User: What surface does this 82-residue minibinder cover on its target, an Apple domain-containing protein from Emiliania huxleyi?

Target sequence: MELTTGFAAITVLPAGTGFCADDNGSKCKELGREFHKGDYGVARFACRQLCEAWRGCQAVELLRLHKAYTLCKVCGSAATRTNKAPANNVECLTYKD

Starting design: LKITPENLDEIEKIFEYVLKKGLAGIKQAIALYEFLQKVLKESKPSEVSRRMRRIIRRRIRRLRRLFRRFRRSDRRARRILQ

Backbone model:
């Protein structure tokens, strides 16, 4: 069951290090993206909040381009595993149990 | 600073997204501008090629055009141009 408001029933769980992928290995179905300036921890938190506010978001991909610059990608597809990033600079976070 | 072919593609998509948003994307456009300037200043030739630097400079010029368009509407855009 997908939740639309309140956010009380969705728990943020890390899917792992790398690009978000579903059970079939299919990559993130991108709904949108944001470019964040700031510490990675701050960007990571902001990216999670963005997903909570974005209808249909099921996961986020965080691509660290620099210590102070992070790309947040909002995914409309389930993320149950990860595909390894060549530079180990990608994290996948999911809201599924 | 690492600019891989994969990262460059993602940066291009950010660039297109930000330009499409106009004034609403100005904060992200400023962040992208600052990042690209940092890449030019801090990267070594082995990290970012001459061709890549030309592309980045072209992107920076386009972002400055966006800032000029909104300089009367956004103090941050005006400050960047100075």

Advisor: It covers a face made mostly of strands. There the target's F35, L63, L65, Y69 and L71 offer hydrophobic surface, alongside H66 and the positively charged R33, K37 and K73. The binder meets this face with its first two helices and its N-terminal residue. All structures and binding effects described here are computed predictions, not measurements.

User: What happens with Y to K at position 17 and E to Q at position 34?

Advisor: Predicted affinity is far lower, and the variant has no reliable placement on the target. In the starting design, binder Y17 rests against target R33, and binder E34 forms a salt bridge with target K37. Lysine could repel the arginine, while glutamine gives up the bridge's negative charge. Either might be responsible.

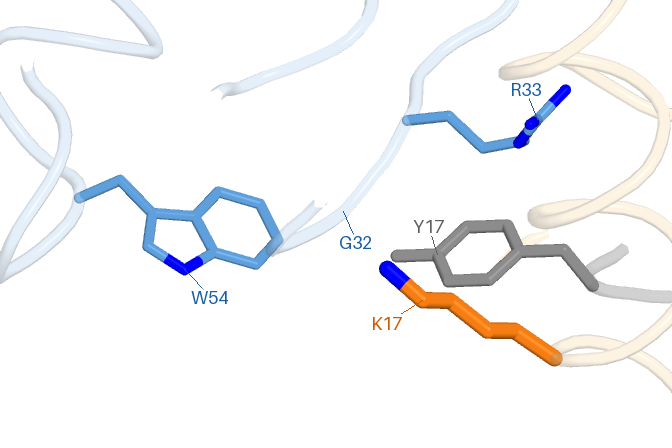
Y to K at position 17, overlaid on the earlier pose near G32, R33 and W54, with the old side chain gray, the new one orange and target residues blue. These views use one predicted model apiece and draw its polar contacts as dashes; the text counts only contacts that most of the models share.

User: And I to L at position 14?

Advisor: This raises predicted affinity, and the variant becomes the working design. In helix 1, isoleucine touches target F35 and L71, whereas leucine keeps only F35. Binder E10 also loses contact with L71, and binder K13 draws away from target R33. Relief of that like-charge pairing may help, as may leucine's greater preference for helices.

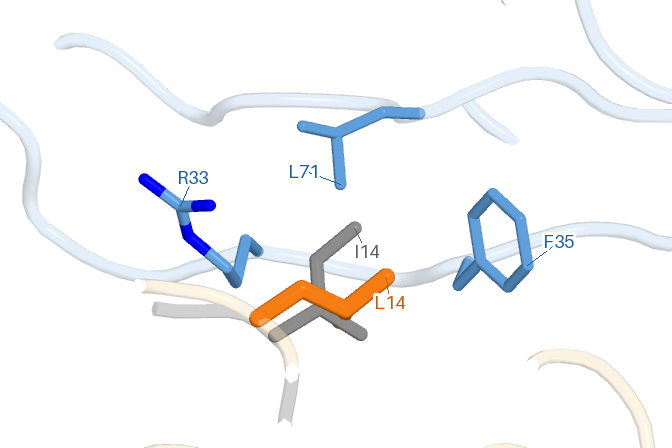
I to L at position 14, with target R33, F35 and L71.

User: How about Q to R at position 28 with E to V at position 34?

Advisor: The pair gives much lower predicted affinity and no dependable pose. Binder Q28, in helix 2, lies against target E34 and hydrogen-bonds to the backbone of target F35. Arginine may be too long to preserve that geometry, and valine cannot form the salt bridge to target K37. Their effects cannot be separated here.

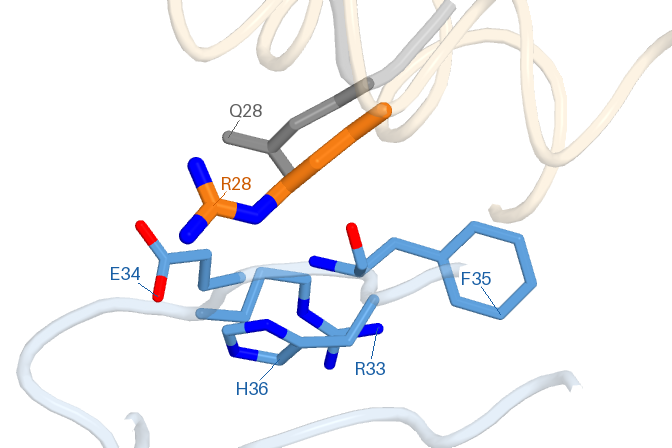
Q to R at position 28, overlaid on the earlier pose beside target R33, E34, F35 and H36.

User: What about E to D at position 6 and K to Y at position 13?

Advisor: Predicted affinity falls sharply, leaving the binder's placement uncertain. In the working design, binder E6 rests on target P86 and binder K13 only grazes target R33. A shorter acid and a bulky ring could each disturb helix 1, but such modest contacts do not explain so large a loss.

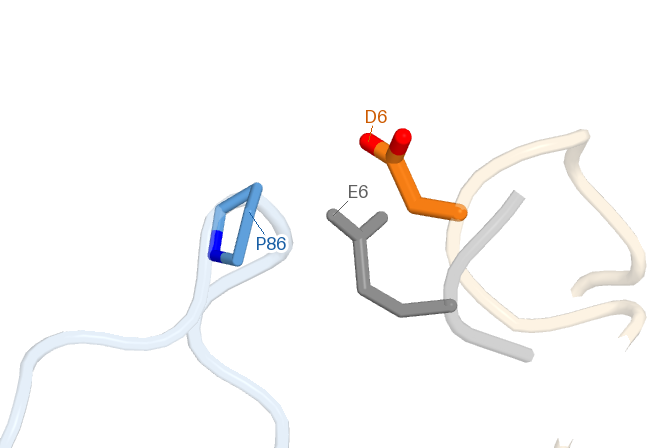
E to D at position 6, overlaid on the earlier pose near target P86.

User: What does E to K at position 34 do alone?

Advisor: It lowers predicted affinity greatly, and no credible pose emerges. The substitution replaces the acidic partner of target K37 with another positive charge, probably turning attraction into repulsion.

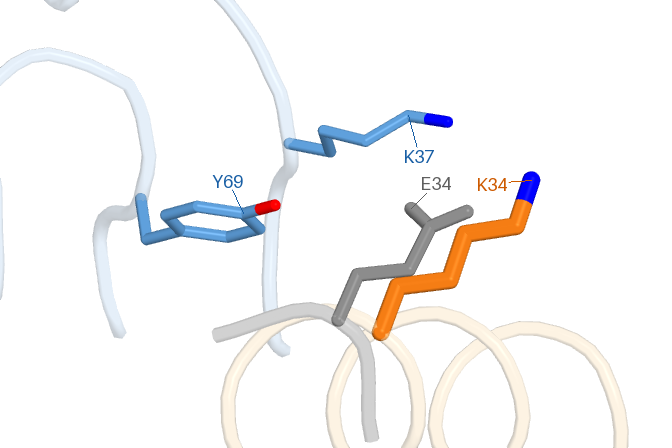
E to K at position 34, with target K37 and Y69.

User: How does L to F at position 1 fare with Y to E at position 17?

Advisor: Predicted affinity is about unchanged, so the working design stays. Phenylalanine lies against target H66, as leucine does. Binder E17 makes no lasting contact in place of tyrosine's packing on target R33, while binder K13 returns to that arginine. The tyrosine appears dispensable in this combination.

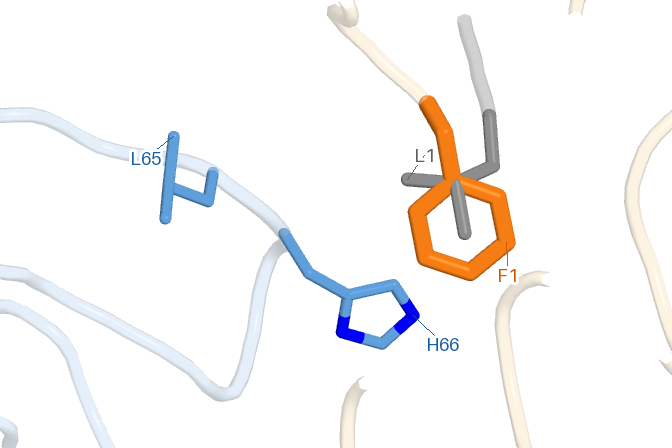
L to F at position 1, with target L65 and H66.

User: And I to Y at position 11 with K to F at position 38?

Advisor: Here predicted affinity is much lower, without a trustworthy pose. Binder I11 just brushes target L65, and binder K38 lies along target H66 and Y69. Rigid rings may fit poorly where a smaller or more flexible side chain sits, though neither substitution is tested alone.

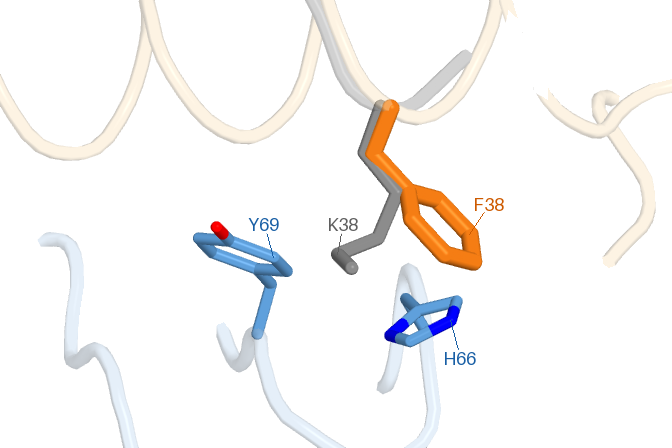
K to F at position 38, with target H66 and Y69.

User: What about I to M at position 11 with E to Q at position 34?

Advisor: The variant has far lower predicted affinity, and its docking is unresolved. Methionine alters a light contact with target L65, and glutamine removes the charge facing target K37. Every variant so far that lacks this acid loses heavily, which casts suspicion on the glutamine without clearing the methionine.

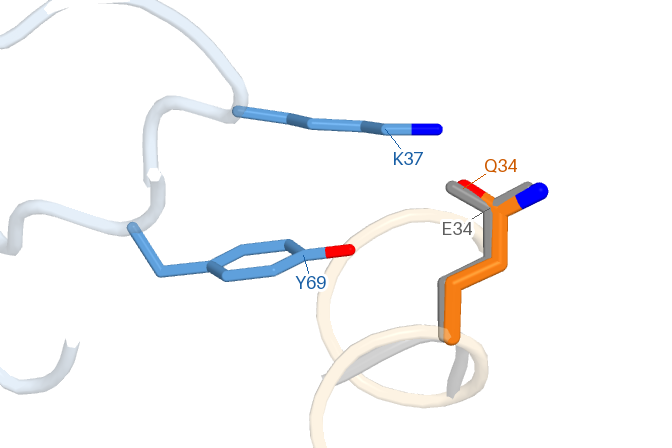
E to Q at position 34, overlaid on the earlier pose near target K37 and Y69.

User: What comes of N to A at position 7 and A to L at position 31?

Advisor: Predicted affinity is higher, and both substitutions enter the working design. Binder N7 touches target L65 and hydrogen-bonds to target N89, whereas alanine only skims L63 and L65. At position 31, leucine keeps alanine's contact with target F35 and also reaches K37. Binder Q28 now leans on target F35 too. Fuller burial of that ring is a plausible benefit, but the credit belongs to the pair.

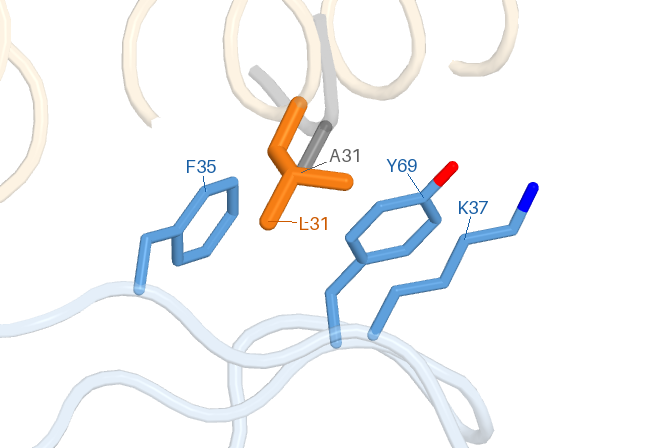
A to L at position 31, with target F35, K37 and Y69.

User: And L to M at position 1?

Advisor: That brings a steep drop in predicted affinity, with no well-defined pose. The binder's terminal leucine sits against target H66, and methionine is similarly hydrophobic, so this contact offers no clear explanation.

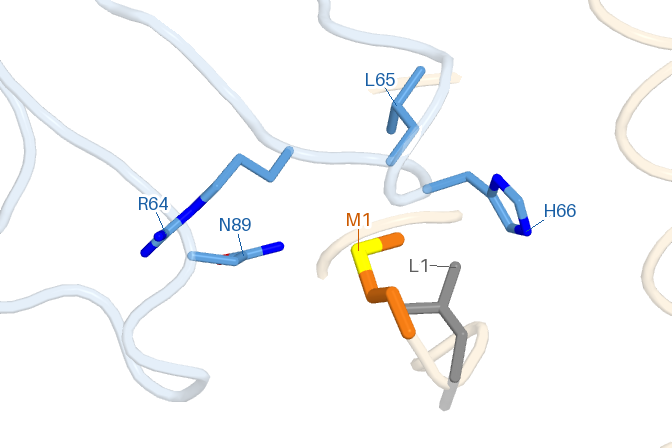
L to M at position 1, with target R64, L65, H66 and N89.

User: How about Y to L at position 17 with R to I at position 62?

Advisor: Predicted affinity is far lower, and the binder has no convincing position. Binder Y17 covers target G32 and R33 in the working design, while binder R62, in helix 3, has no regular contact with the target. Position 17 is the more direct suspect, though an effect on the binder's fold is possible.

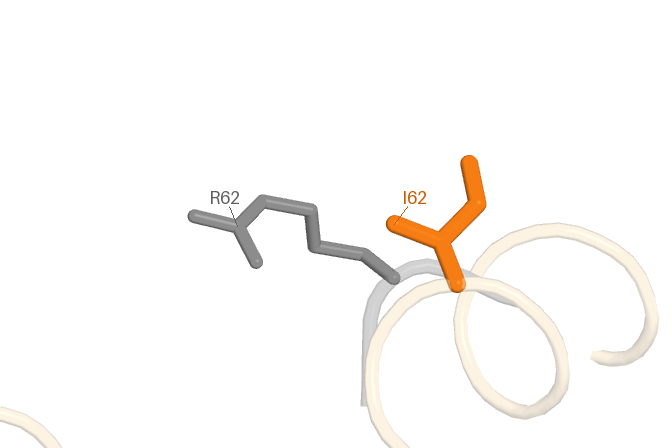
R to I at position 62, overlaid on the earlier pose, with no target residue close enough to draw.

User: What does Y to L at position 17 do by itself?

Advisor: Alone, it also gives much lower predicted affinity and an uncertain pose, so the loss does not require the substitution in helix 3. Since glutamate is tolerated in an earlier pair, losing the ring is an incomplete explanation. The site beside target G32 and R33 may prefer a polar group that is not positively charged.

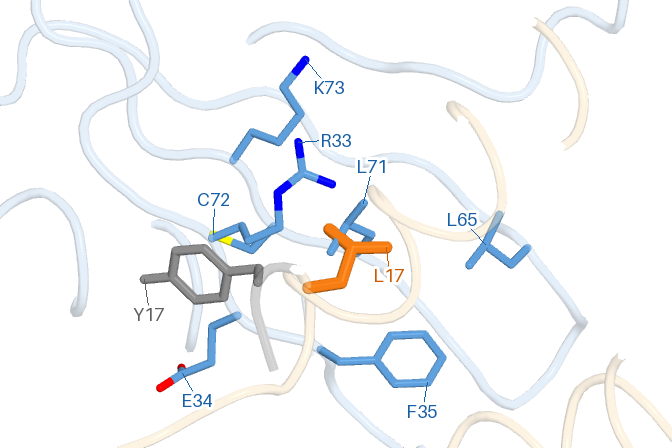
Y to L at position 17, overlaid on the earlier pose, with target residues including R33, F35 and L71.

User: And K to R at position 13 with Y to E at position 17?

Advisor: Predicted affinity holds roughly level, and neither is kept. Binder K13 is near the like charge of target K27, whereas arginine lies against target R33, also positive. Binder E17 makes only glancing contact with R33, but its negative charge may offset the lost tyrosine packing.

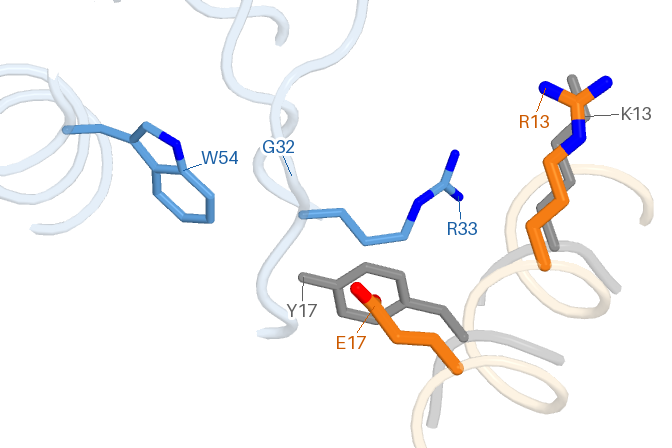
K to R at position 13 and Y to E at position 17, with target G32, R33 and W54.

User: What about E to K at position 16?

Advisor: There is little change in predicted affinity, and the working design stays. Neither side chain engages the target consistently, which probably explains why this charge reversal in helix 1 is tolerated.

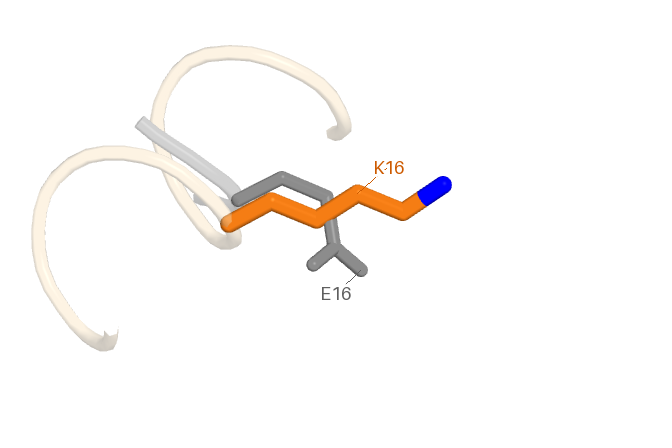
E to K at position 16, with no target residue close enough to draw.

User: What happens with L to M at position 1 and L to F at position 31?

Advisor: Together they give higher predicted affinity and become the working design. Methionine keeps leucine's contact with target H66. Binder F31 retains target F35 and K37 and adds H36, spreading a broad ring along that strand. Because the methionine alone is strongly unfavorable, phenylalanine is the likelier source of the gain, although it is not tested separately.

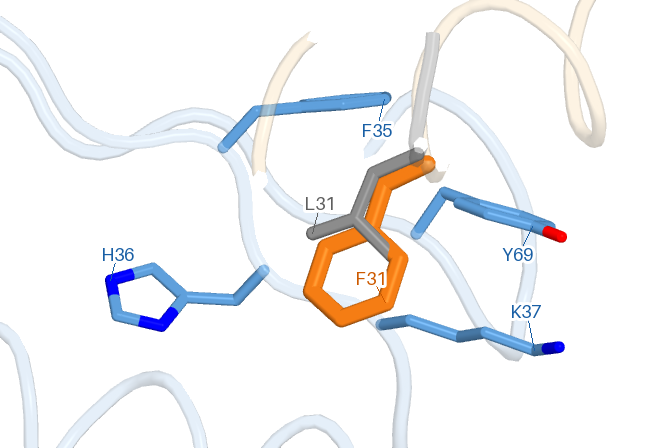
L to F at position 31, with target F35, H36, K37 and Y69.

User: And L to F at position 14 with Q to N at position 28?

Advisor: Predicted affinity drops a long way, although the binder still docks. Binder F14 touches target R33, F35 and L71, as leucine now does. Binder N28 keeps the hydrogen bond to target F35's backbone and adds one to R33's, but no longer packs against F35. Elsewhere, binder T4 gains target A87, while binder E10 moves away from target E30 and loses packing on L71 and K73. A bulkier residue and a shorter one may together shift how the helices sit.

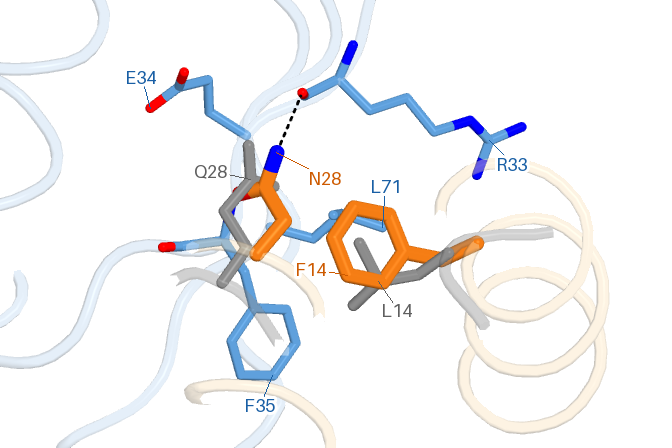
L to F at position 14 and Q to N at position 28, with target R33, E34, F35 and L71.

User: How does E to R at position 34 fare?

Advisor: Predicted affinity is far lower, with no secure placement. Like lysine, arginine removes the salt bridge and confronts target K37 with a positive charge, reinforcing the case for an acid here.

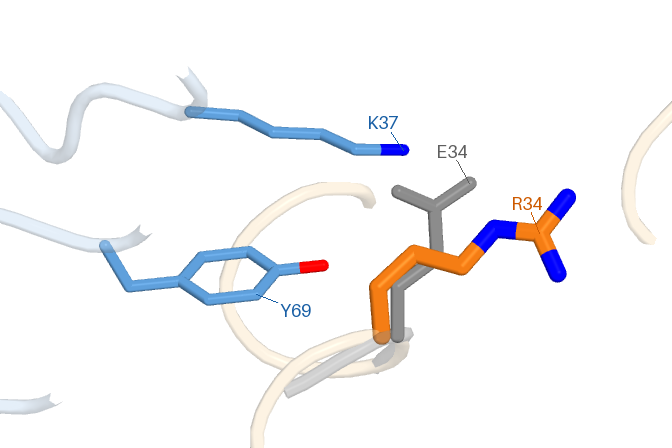
E to R at position 34, overlaid on the earlier pose near target K37 and Y69.

User: What about E to R at position 10?

Advisor: The result is much lower predicted affinity and no reliable pose. Binder E10, though near the acidic target E30, forms salt bridges with target R33 and K73, hydrogen-bonds with R33 through a backbone contact, and rests against L63, L71 and K73. Arginine would presumably repel both positive partners.

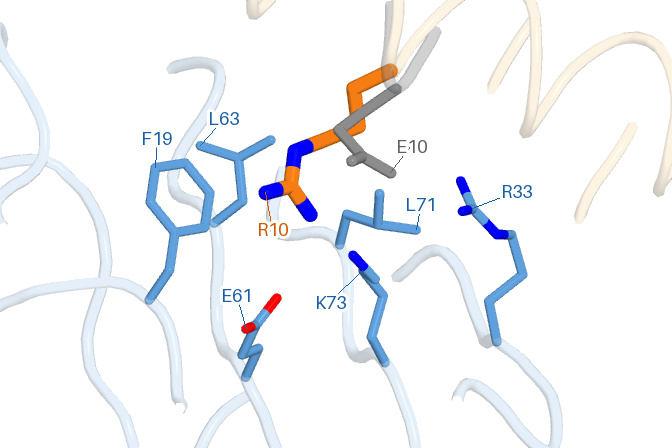
E to R at position 10, overlaid on the earlier pose, with target residues including R33, L63, L71 and K73.

User: And E to Y at position 10?

Advisor: Again predicted affinity falls steeply, and the pose is undetermined. Tyrosine might suit the target's nearby leucines, but it is bulky and cannot form salt bridges with R33 and K73. With both neutral and positive replacements losing, glutamate's charge and size appear important.

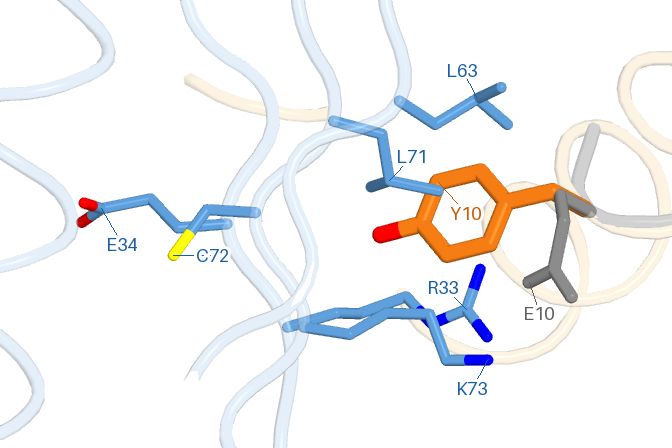
E to Y at position 10, overlaid on the earlier pose, with target residues including R33, L63, L71 and K73.

User: Which design is best overall, and what does this target want from a binder?

Advisor: The best carries L to M at position 1, N to A at position 7, I to L at position 14 and A to F at position 31. Its predicted affinity is far higher than the starting design's, and its interface is modelled with confidence.

Final design: MKITPEALDEIEKLFEYVLKKGLAGIKQAIFLYEFLQKVLKESKPSEVSRRMRRIIRRRIRRLRRLFRRFRRSDRRARRILQ

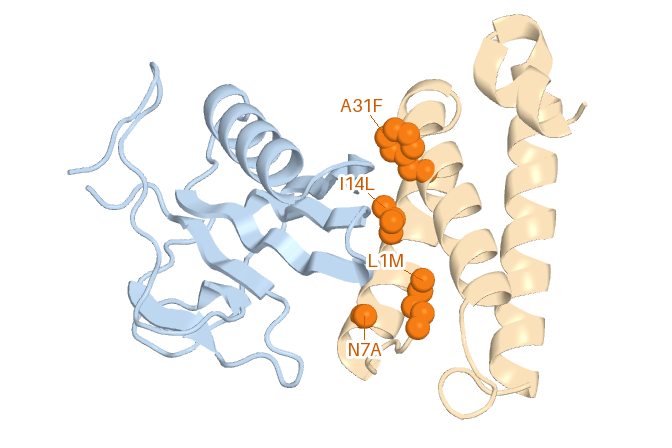
The final complex, with the target pale blue, the binder pale orange and side chains that differ from the start as orange spheres.

The predictions favor a hydrophobic core around target F35, supplied by binder L14, F31, L32 and F35, with acids facing the nearby positive charges: binder E10 for target R33 and K73, and binder E34 for target K37. Position 31 appears to suit a large hydrophobic side chain. Position 14 suits leucine, and position 28 suits a glutamine that reaches the backbone of target F35.

Around that core, binder M1 and K38 meet target H66, binder I11 meets L65, and binder E6 meets F19 and P86, though their individual value is less certain. Position 17 accepts tyrosine or, in the pairs tried, glutamate. The predictions argue against replacing the acids at positions 10 and 34 or placing leucine at 17. They also suggest caution with added bulk at 11, 14 and 38, although that evidence comes only from paired substitutions.